# Replacing residues in a nanobody against a putative integron gene cassette protein

The target is a putative integron gene cassette protein from bacteria.

Target sequence: MPFAPIDLDAYVELHMQANPDEDPKDLRTRLKEALTARLAGQKCDCGNPIWVVGSASAGHACFTCITLEAAPDDDYEIAGACTDDEL

Starting nanobody, numbered sequentially along the chain: EVQLVESGGGLVQAGGSLRLSCAASGFTFSLYLMGWYRQAPGKQRVVVASINSEGRTIYSNSVKGRFTISRDNAKNTVYLQMNSLKPEDTAVYYCAKIESLFGGRISIYRFYWGQGTQVTVSS

Predicted starting complex, target first:
Amino acid sequence: MPFAPIDLDAYVELHMQANPDEDPKDLRTRLKEALTARLAGQKCDCGNPIWVVGSASAGHACFTCITLEAAPDDDYEIAGACTDDEL
Amino acid sequence: EVQLVESGGGLVQAGGSLRLSCAASGFTFSLYLMGWYRQAPGKQRVVVASINSEGRTIYSNSVKGRFTISRDNAKNTVYLQMNSLKPEDTAVYYCAKIESLFGGRISIYRFYWGQGTQVTVSS
């Protein structure tokens, strides 16, 4: 399974370890906005579901449009956005 | 220390062109995914175009056909050629370096941002 699921608050903690200059309150807000959009069915311009983790930083877009990689390789996705096919 | 310095912004009439440059230092430029992002007042910063180490590009639909991202690895510089500019292109444009932090089975992406350059397109 290409995505590793993670709870939103746990991801904020890990993200802040790698990105200590960011504001965790602002990051949490952007993650919640992206998750809400994903659960409401928002898609990337290319038609793929948005990648909630990357969308908090890069705007609402899919994994491939943000990373230019064909598929994730244990990249994080917020657990509430993961489907059985993505796990 | 990663440094990204954008230049080339300004005021331009609709239909005009601008070329943005981003001078990069503090890392091996040729190995990393680079991108241009923009932030209009009151909105989230969003991807405009990205270019990977192999030269592959992706564009947002709103700029496709009008904007071209390119890189010059010898000069450690990424460019954004913006043609047929529209008032809705008005924003602060940011250069970004994007890296994945690999630790075996788990990746976290880190984004490095420049200070931005203002583009204003008048009608």

All structures and binding outcomes here are computed predictions, not laboratory measurements.

1. The first replacement is L33S in the binder's CDR1, where leucine rests against target T67 and L68. The variant is predicted to bind worse, so the starting design remains the incumbent. It cannot be placed reliably on the target, but small, polar serine probably gives up a useful hydrophobic contact.

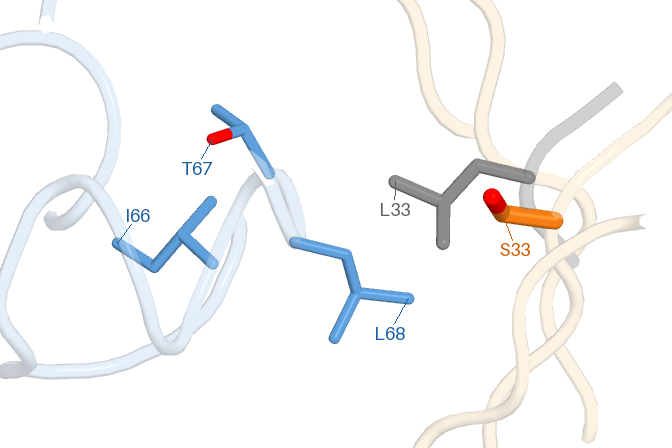
Binder replacement L33S, with the old side chain in gray, the new one in orange and target I66, T67 and L68 in blue. Only one of the repeated predictions is pictured each time, with dashes for its possible hydrogen bonds; only those that persist from model to model count as bonds in the text.

2. F111R changes a CDR3 phenylalanine that lies against target S57, A58 and I66. This is expected to reduce affinity sharply, and the incumbent stays. No dependable bound structure emerges. A likely explanation is that flexible, charged arginine is a poor substitute for an aromatic ring on this largely nonpolar patch.

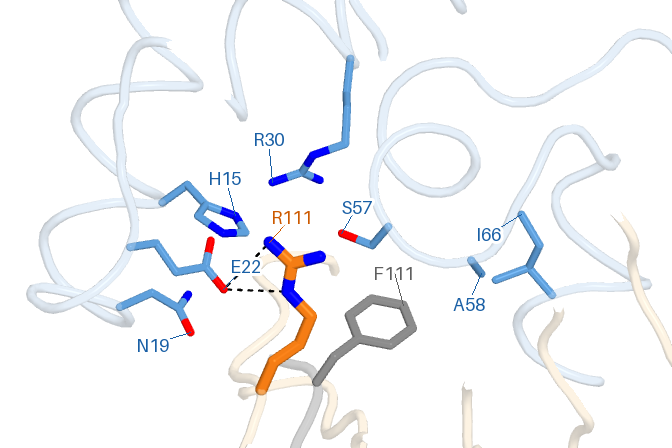
F111R, with target residues including N19, S57, A58 and I66.

3. L33I exchanges the leucine beside target T67 and L68 for its isomer. The replacement is predicted to impair binding and is dropped. Its contacts are uncertain, but since isoleucine and serine both fall short, hydrophobicity alone seems insufficient. Leucine's shape, branching farther from the backbone than isoleucine, may matter too.

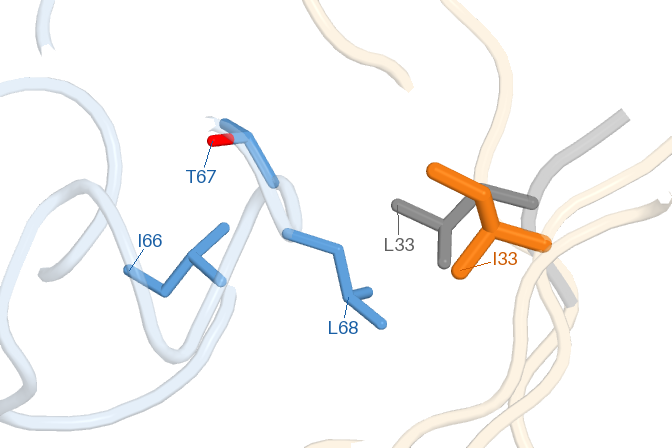
L33I beside target I66, T67 and L68.

4. This variant combines R56G in CDR2 with Y109R in CDR3. Binder R56 only grazes target L68, while Y109 contacts target W51 and T67 and hydrogen-bonds to D75. Predicted binding is about the same, and neither replacement is kept. G56 stays marginal, and R109 retains target W51 while forming salt bridges with E69 and D75. Binder I106 and S107 also engage target D74. These gains may be offset by the lost T67 contact or glycine's flexibility, but the effects cannot be separated.

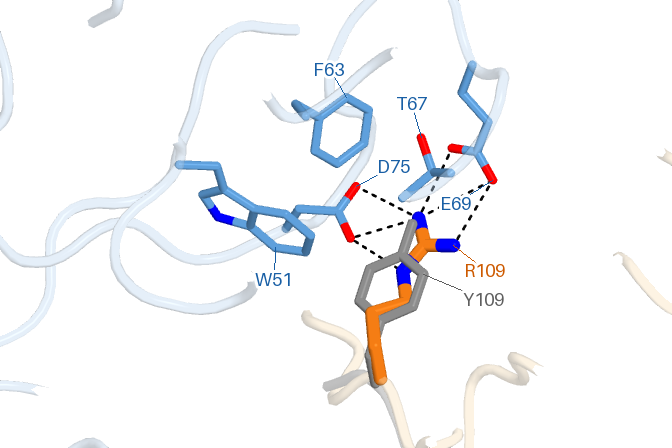
Y109R among target W51, F63, T67, E69 and D75.

5. S107G removes a CDR3 side chain at a position that brushes target D75 and Y76. Affinity is expected to stay much as it is, so serine remains. Glycine makes the same faint contacts, suggesting that the serine hydroxyl contributes little.

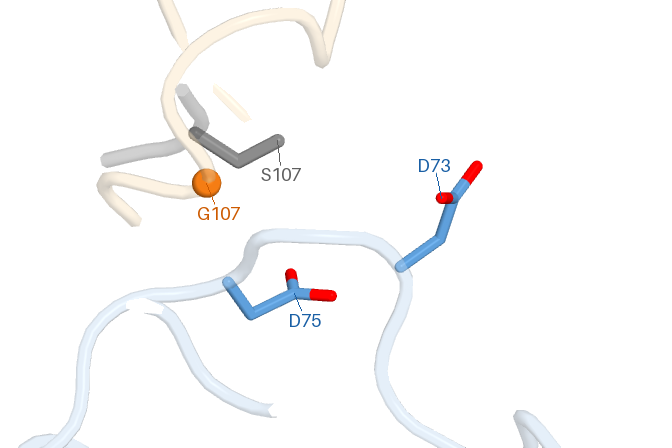
S107G near target D73 and D75.

6. I106V shortens a CDR3 isoleucine that leans on target Y76. The variant is predicted to bind about as well as the incumbent and is set aside. Valine touches target D74 as well as Y76, while binder N61 loses a backbone hydrogen bond to target D45. The extra carbon of isoleucine appears dispensable.

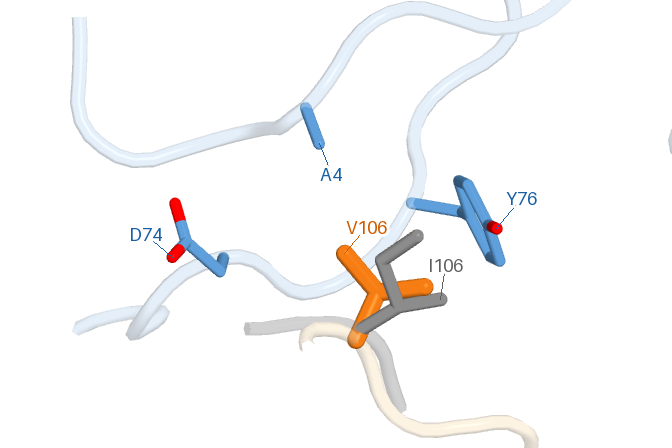
I106V with target A4, D74 and Y76.

7. R56F puts an aromatic ring in place of the CDR2 arginine that skims target L68. No real change in binding is predicted, and the incumbent stands. Phenylalanine also makes only glancing contact with L68, so this position probably lies too far toward the rim to profit from a hydrophobic group.

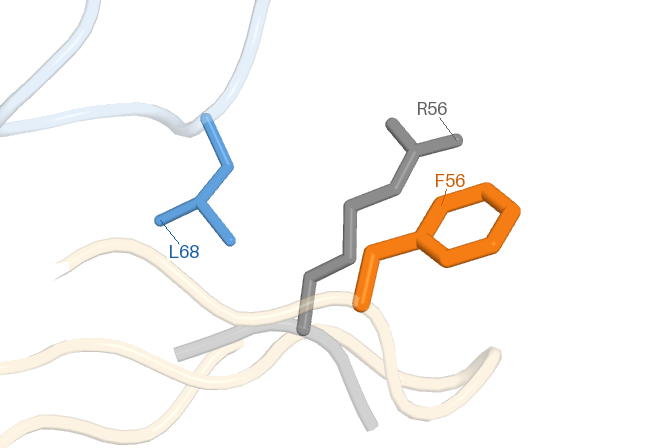
R56F next to target L68.

8. R105I and I106L alter neighbors in CDR3. Binder R105 hardly reaches target D74, and I106 sits against target Y76. Together they leave expected affinity essentially unchanged, and neither is carried forward. I105 is only loosely associated with target D73 and D74, while L106 contacts D74 and Y76, much as valine does. Aliphatic side chains seem broadly interchangeable at binder position 106.

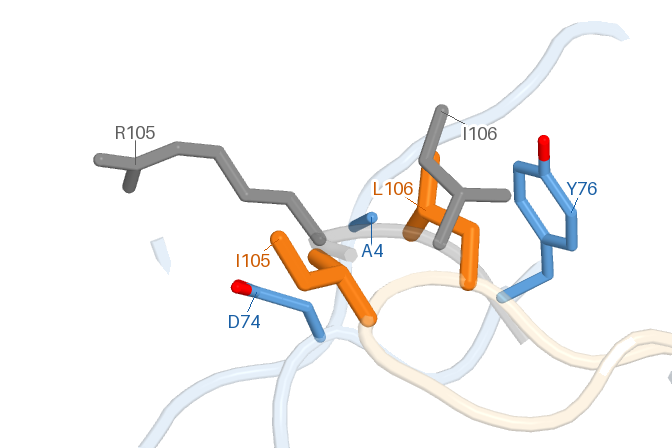
R105I and I106L with target A4, D74 and Y76.

9. S107F introduces bulk where the binder's serine lightly meets target D75 and Y76. Predicted binding holds level, and serine is retained. The ring engages those residues no more closely. With glycine and phenylalanine both tolerated, this side chain probably has little role in the interface.

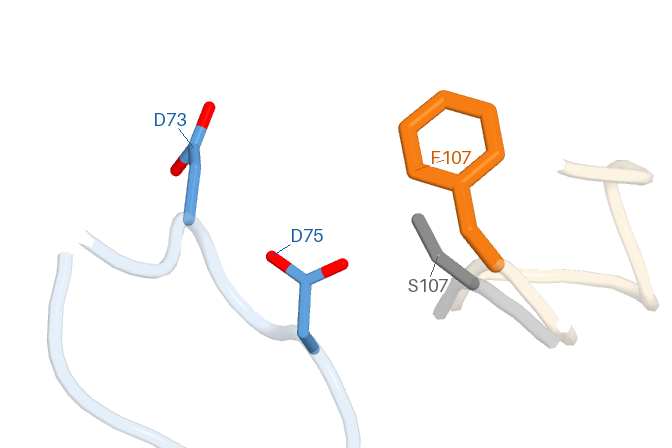
S107F near target D73 and D75.

10. I108L reshapes a CDR3 residue that contacts target H15 and Y76. The replacement is predicted to be roughly neutral and is not adopted. Leucine keeps target Y76 and trades H15 for Y11, L14 and A18 on the same helix. This surface apparently accepts either isomer, and touching more residues need not mean a better fit.

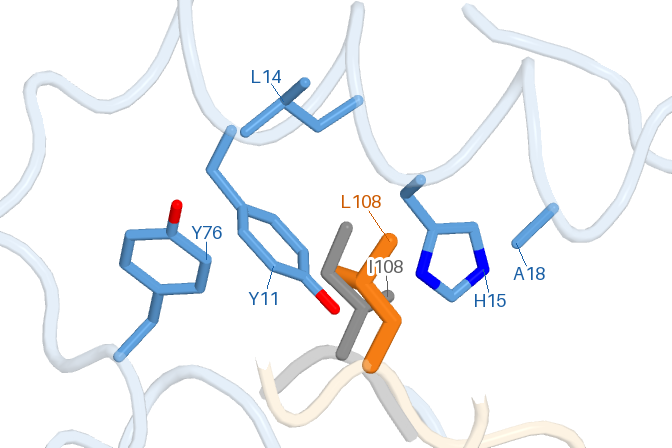
I108L among target Y11, L14, H15, A18 and Y76.

11. I106H places a polar ring where the binder's isoleucine meets target Y76. It is predicted to improve binding, and this variant becomes the incumbent. Histidine lies against target D74 and Y76, and its backbone hydrogen-bonds to the backbone of D74. Valine and leucine also reach D74 without benefit, so the gain may come from polar interactions and the way histidine seats the loop.

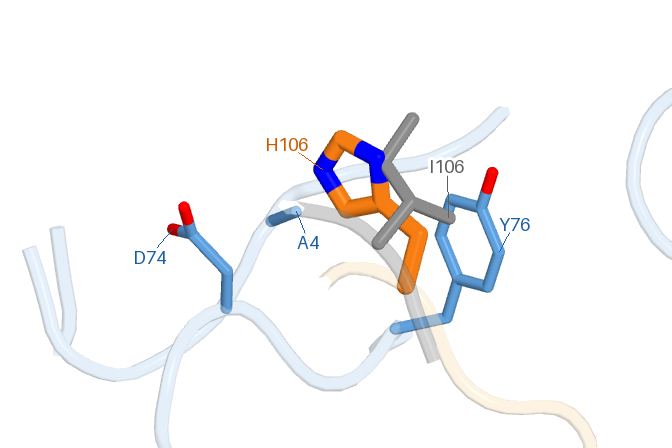
I106H with target A4, D74 and Y76.

12. S50W in CDR2 and F102W in CDR3 are made together. In the incumbent, S50 contacts target L68 and F102 contacts target A18. The variant is predicted to bind far worse and is discarded. Its position on the target is unresolved. Crowding is plausible, especially where tryptophan replaces a small serine, but this pair alone cannot show which replacement is responsible.

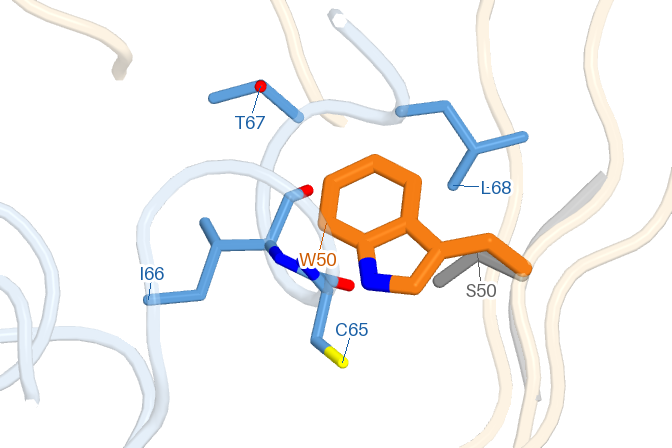
S50W, with the variant overlaid on the earlier design's pose, beside target C65, I66, T67 and L68.

13. F111W enlarges the CDR3 ring that rests on target S57, A58 and I66. This is expected to enhance affinity, and W111 joins H106 in the incumbent. Tryptophan keeps target S57 and makes a backbone hydrogen bond to N19. In the binder's framework, Q44 gains hydrogen bonds to the backbone of target S55 and A56, and V46 meets target G59. Binder Q44, S50 and S62 lose contacts with target H60, L68 and D45, respectively. The larger ring may settle the binder differently while preserving the aromatic character that arginine lacks.

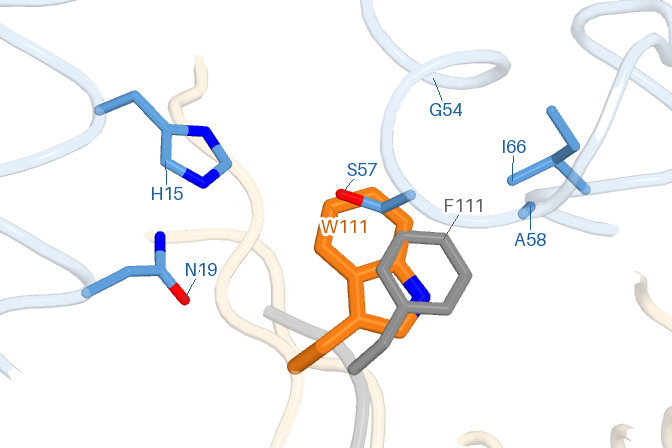
F111W, with target residues including N19, S57, A58 and I66.

14. N52D gives a negative charge to the CDR2 residue lying against target L68. Expected affinity scarcely moves, so asparagine stays. Aspartate preserves the L68 contact, probably because its shape is so similar. Elsewhere, gains and losses may cancel: binder S60 and S62 pick up target D45, for example, while W111 loses its bond to target N19.

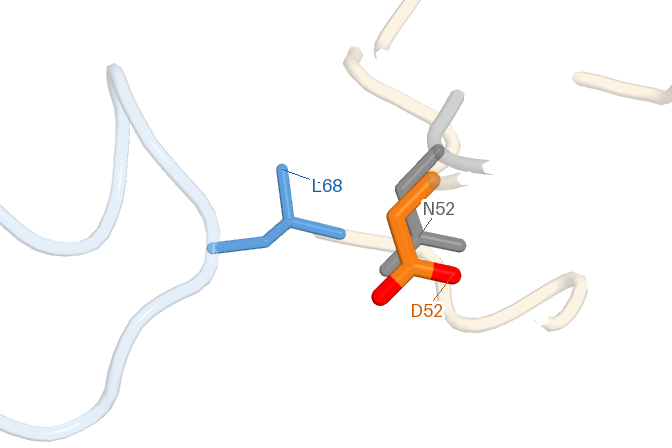
N52D next to target L68.

15. H106P replaces the histidine that, in the incumbent, contacts target Y76 and hydrogen-bonds to D74 through both backbone and side chain. The variant is predicted to bind comparably, and histidine is kept. Proline cannot donate a hydrogen bond, but it nestles against target A4, D74, D75 and Y76, and binder S107 takes over the backbone pairing with D74. That handover may explain why proline matches histidine. Binder Q44 also shifts from target S55 and A56 to H60.

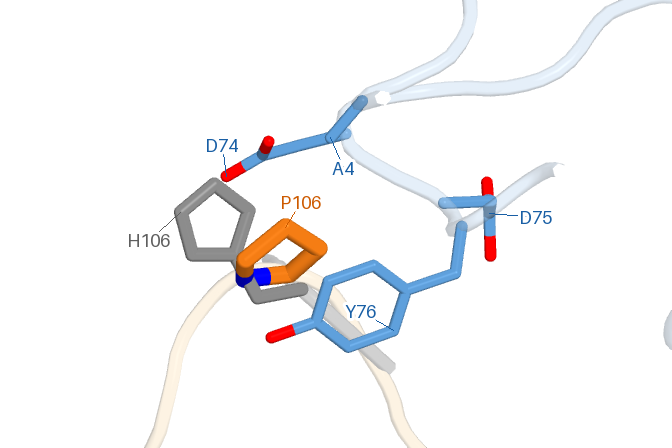
H106P with target A4, D74, D75 and Y76.

16. N52V makes the CDR2 residue beside target L68 hydrophobic. Binding is predicted to be worse, leaving the incumbent in place. Valine still touches L68, while binder Q44 moves from target S55 and A56 to H60 and binder I108 loses target Y11. The same Q44 shift is tolerated with H106P, so the contacts offer no clear explanation. Position 52 may prefer the polar, flat-ended shape shared by asparagine and aspartate.

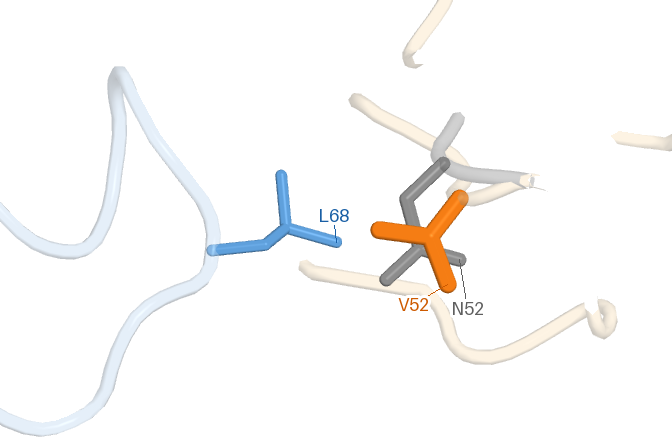
N52V next to target L68.

17. S50W is now made alone, at a serine that in this incumbent only just reaches target C65 and L68. It is predicted to impair binding severely and is rejected. Tryptophan hydrogen-bonds to the backbone of target C65, but binder Q44 and V46 lose their hold on target S55, A56 and G59. Its bulk probably disturbs how the surfaces fit together, which could also account for the result with F102W.

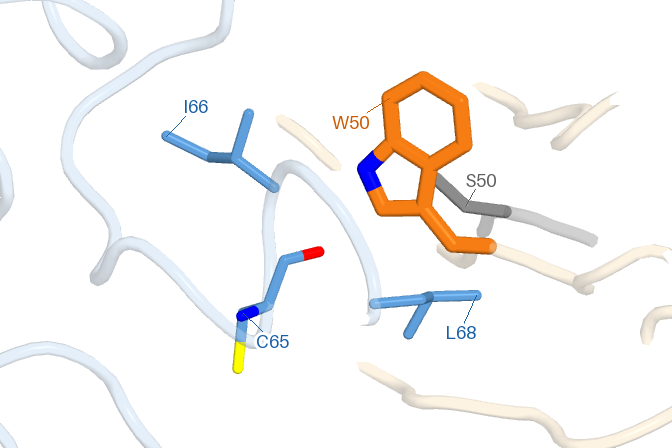
S50W beside target C65, I66 and L68.

18. R105S and Y109K are combined in CDR3. Binder R105 makes slight contact with target D73 and D74. Binder Y109 lies against target W51 and T67, hydrogen-bonds to D75 and makes a backbone bond to N19. The pair is expected to enhance affinity greatly, and the variant becomes the incumbent. K109 keeps target W51 and N19 and forms salt bridges with E69 and D75. Binder G103, S105 and H106 gain backbone hydrogen bonds to target Y76, which loses its contact with binder I108. Charge pairing and a reseated loop may both contribute. Neither replacement can take sole credit, particularly as arginine forms the same salt bridges in variant 4 without a net gain.

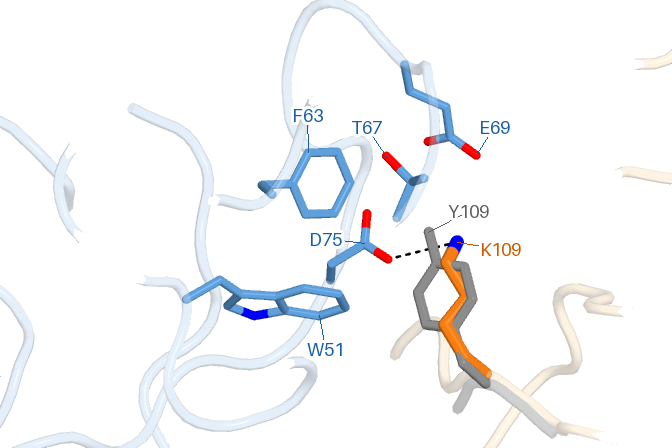
Y109K among target W51, F63, T67, E69 and D75.

The best design overall carries R105S, I106H, Y109K and F111W. It is predicted to bind far better than the starting nanobody, and its interface is modelled with confidence.

Final sequence: EVQLVESGGGLVQAGGSLRLSCAASGFTFSLYLMGWYRQAPGKQRVVVASINSEGRTIYSNSVKGRFTISRDNAKNTVYLQMNSLKPEDTAVYYCAKIESLFGGSHSIKRWYWGQGTQVTVSS

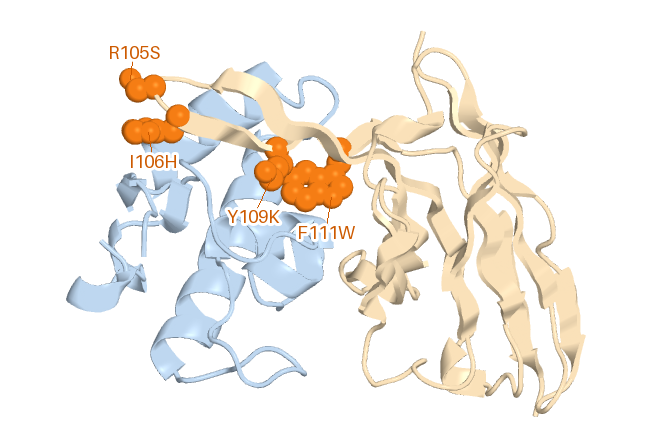
The whole final complex, with the target in pale blue, the binder in pale orange and the side chains that differ from the start as orange spheres.

The predictions favor a binder whose CDR3 runs closely along target D74 to Y76 and makes backbone hydrogen bonds there. At binder position 106, histidine is preferred to isoleucine, and proline does about as well as histidine. Serine at 105 and lysine at 109 are favored as a pair, with the lysine lying against target W51 and reaching the acidic E69 and D75. Binder position 108 accepts isoleucine or leucine against the target helix bearing Y11 and L14. Binder position 111 calls for an aromatic residue near target S57, preferably tryptophan.

Around target L68, the predictions favor keeping the existing fit: leucine at binder position 33, a small serine at 50, and asparagine or aspartate at 52. Binder I58 and framework residues such as Y37, Q44, V47 and N61 extend the interface, though their preferences are untested. Single replacements at binder positions 56 and 107 make little difference. The choices to avoid are serine or isoleucine at 33, valine at 52 and, above all, tryptophan at 50 or arginine at 111.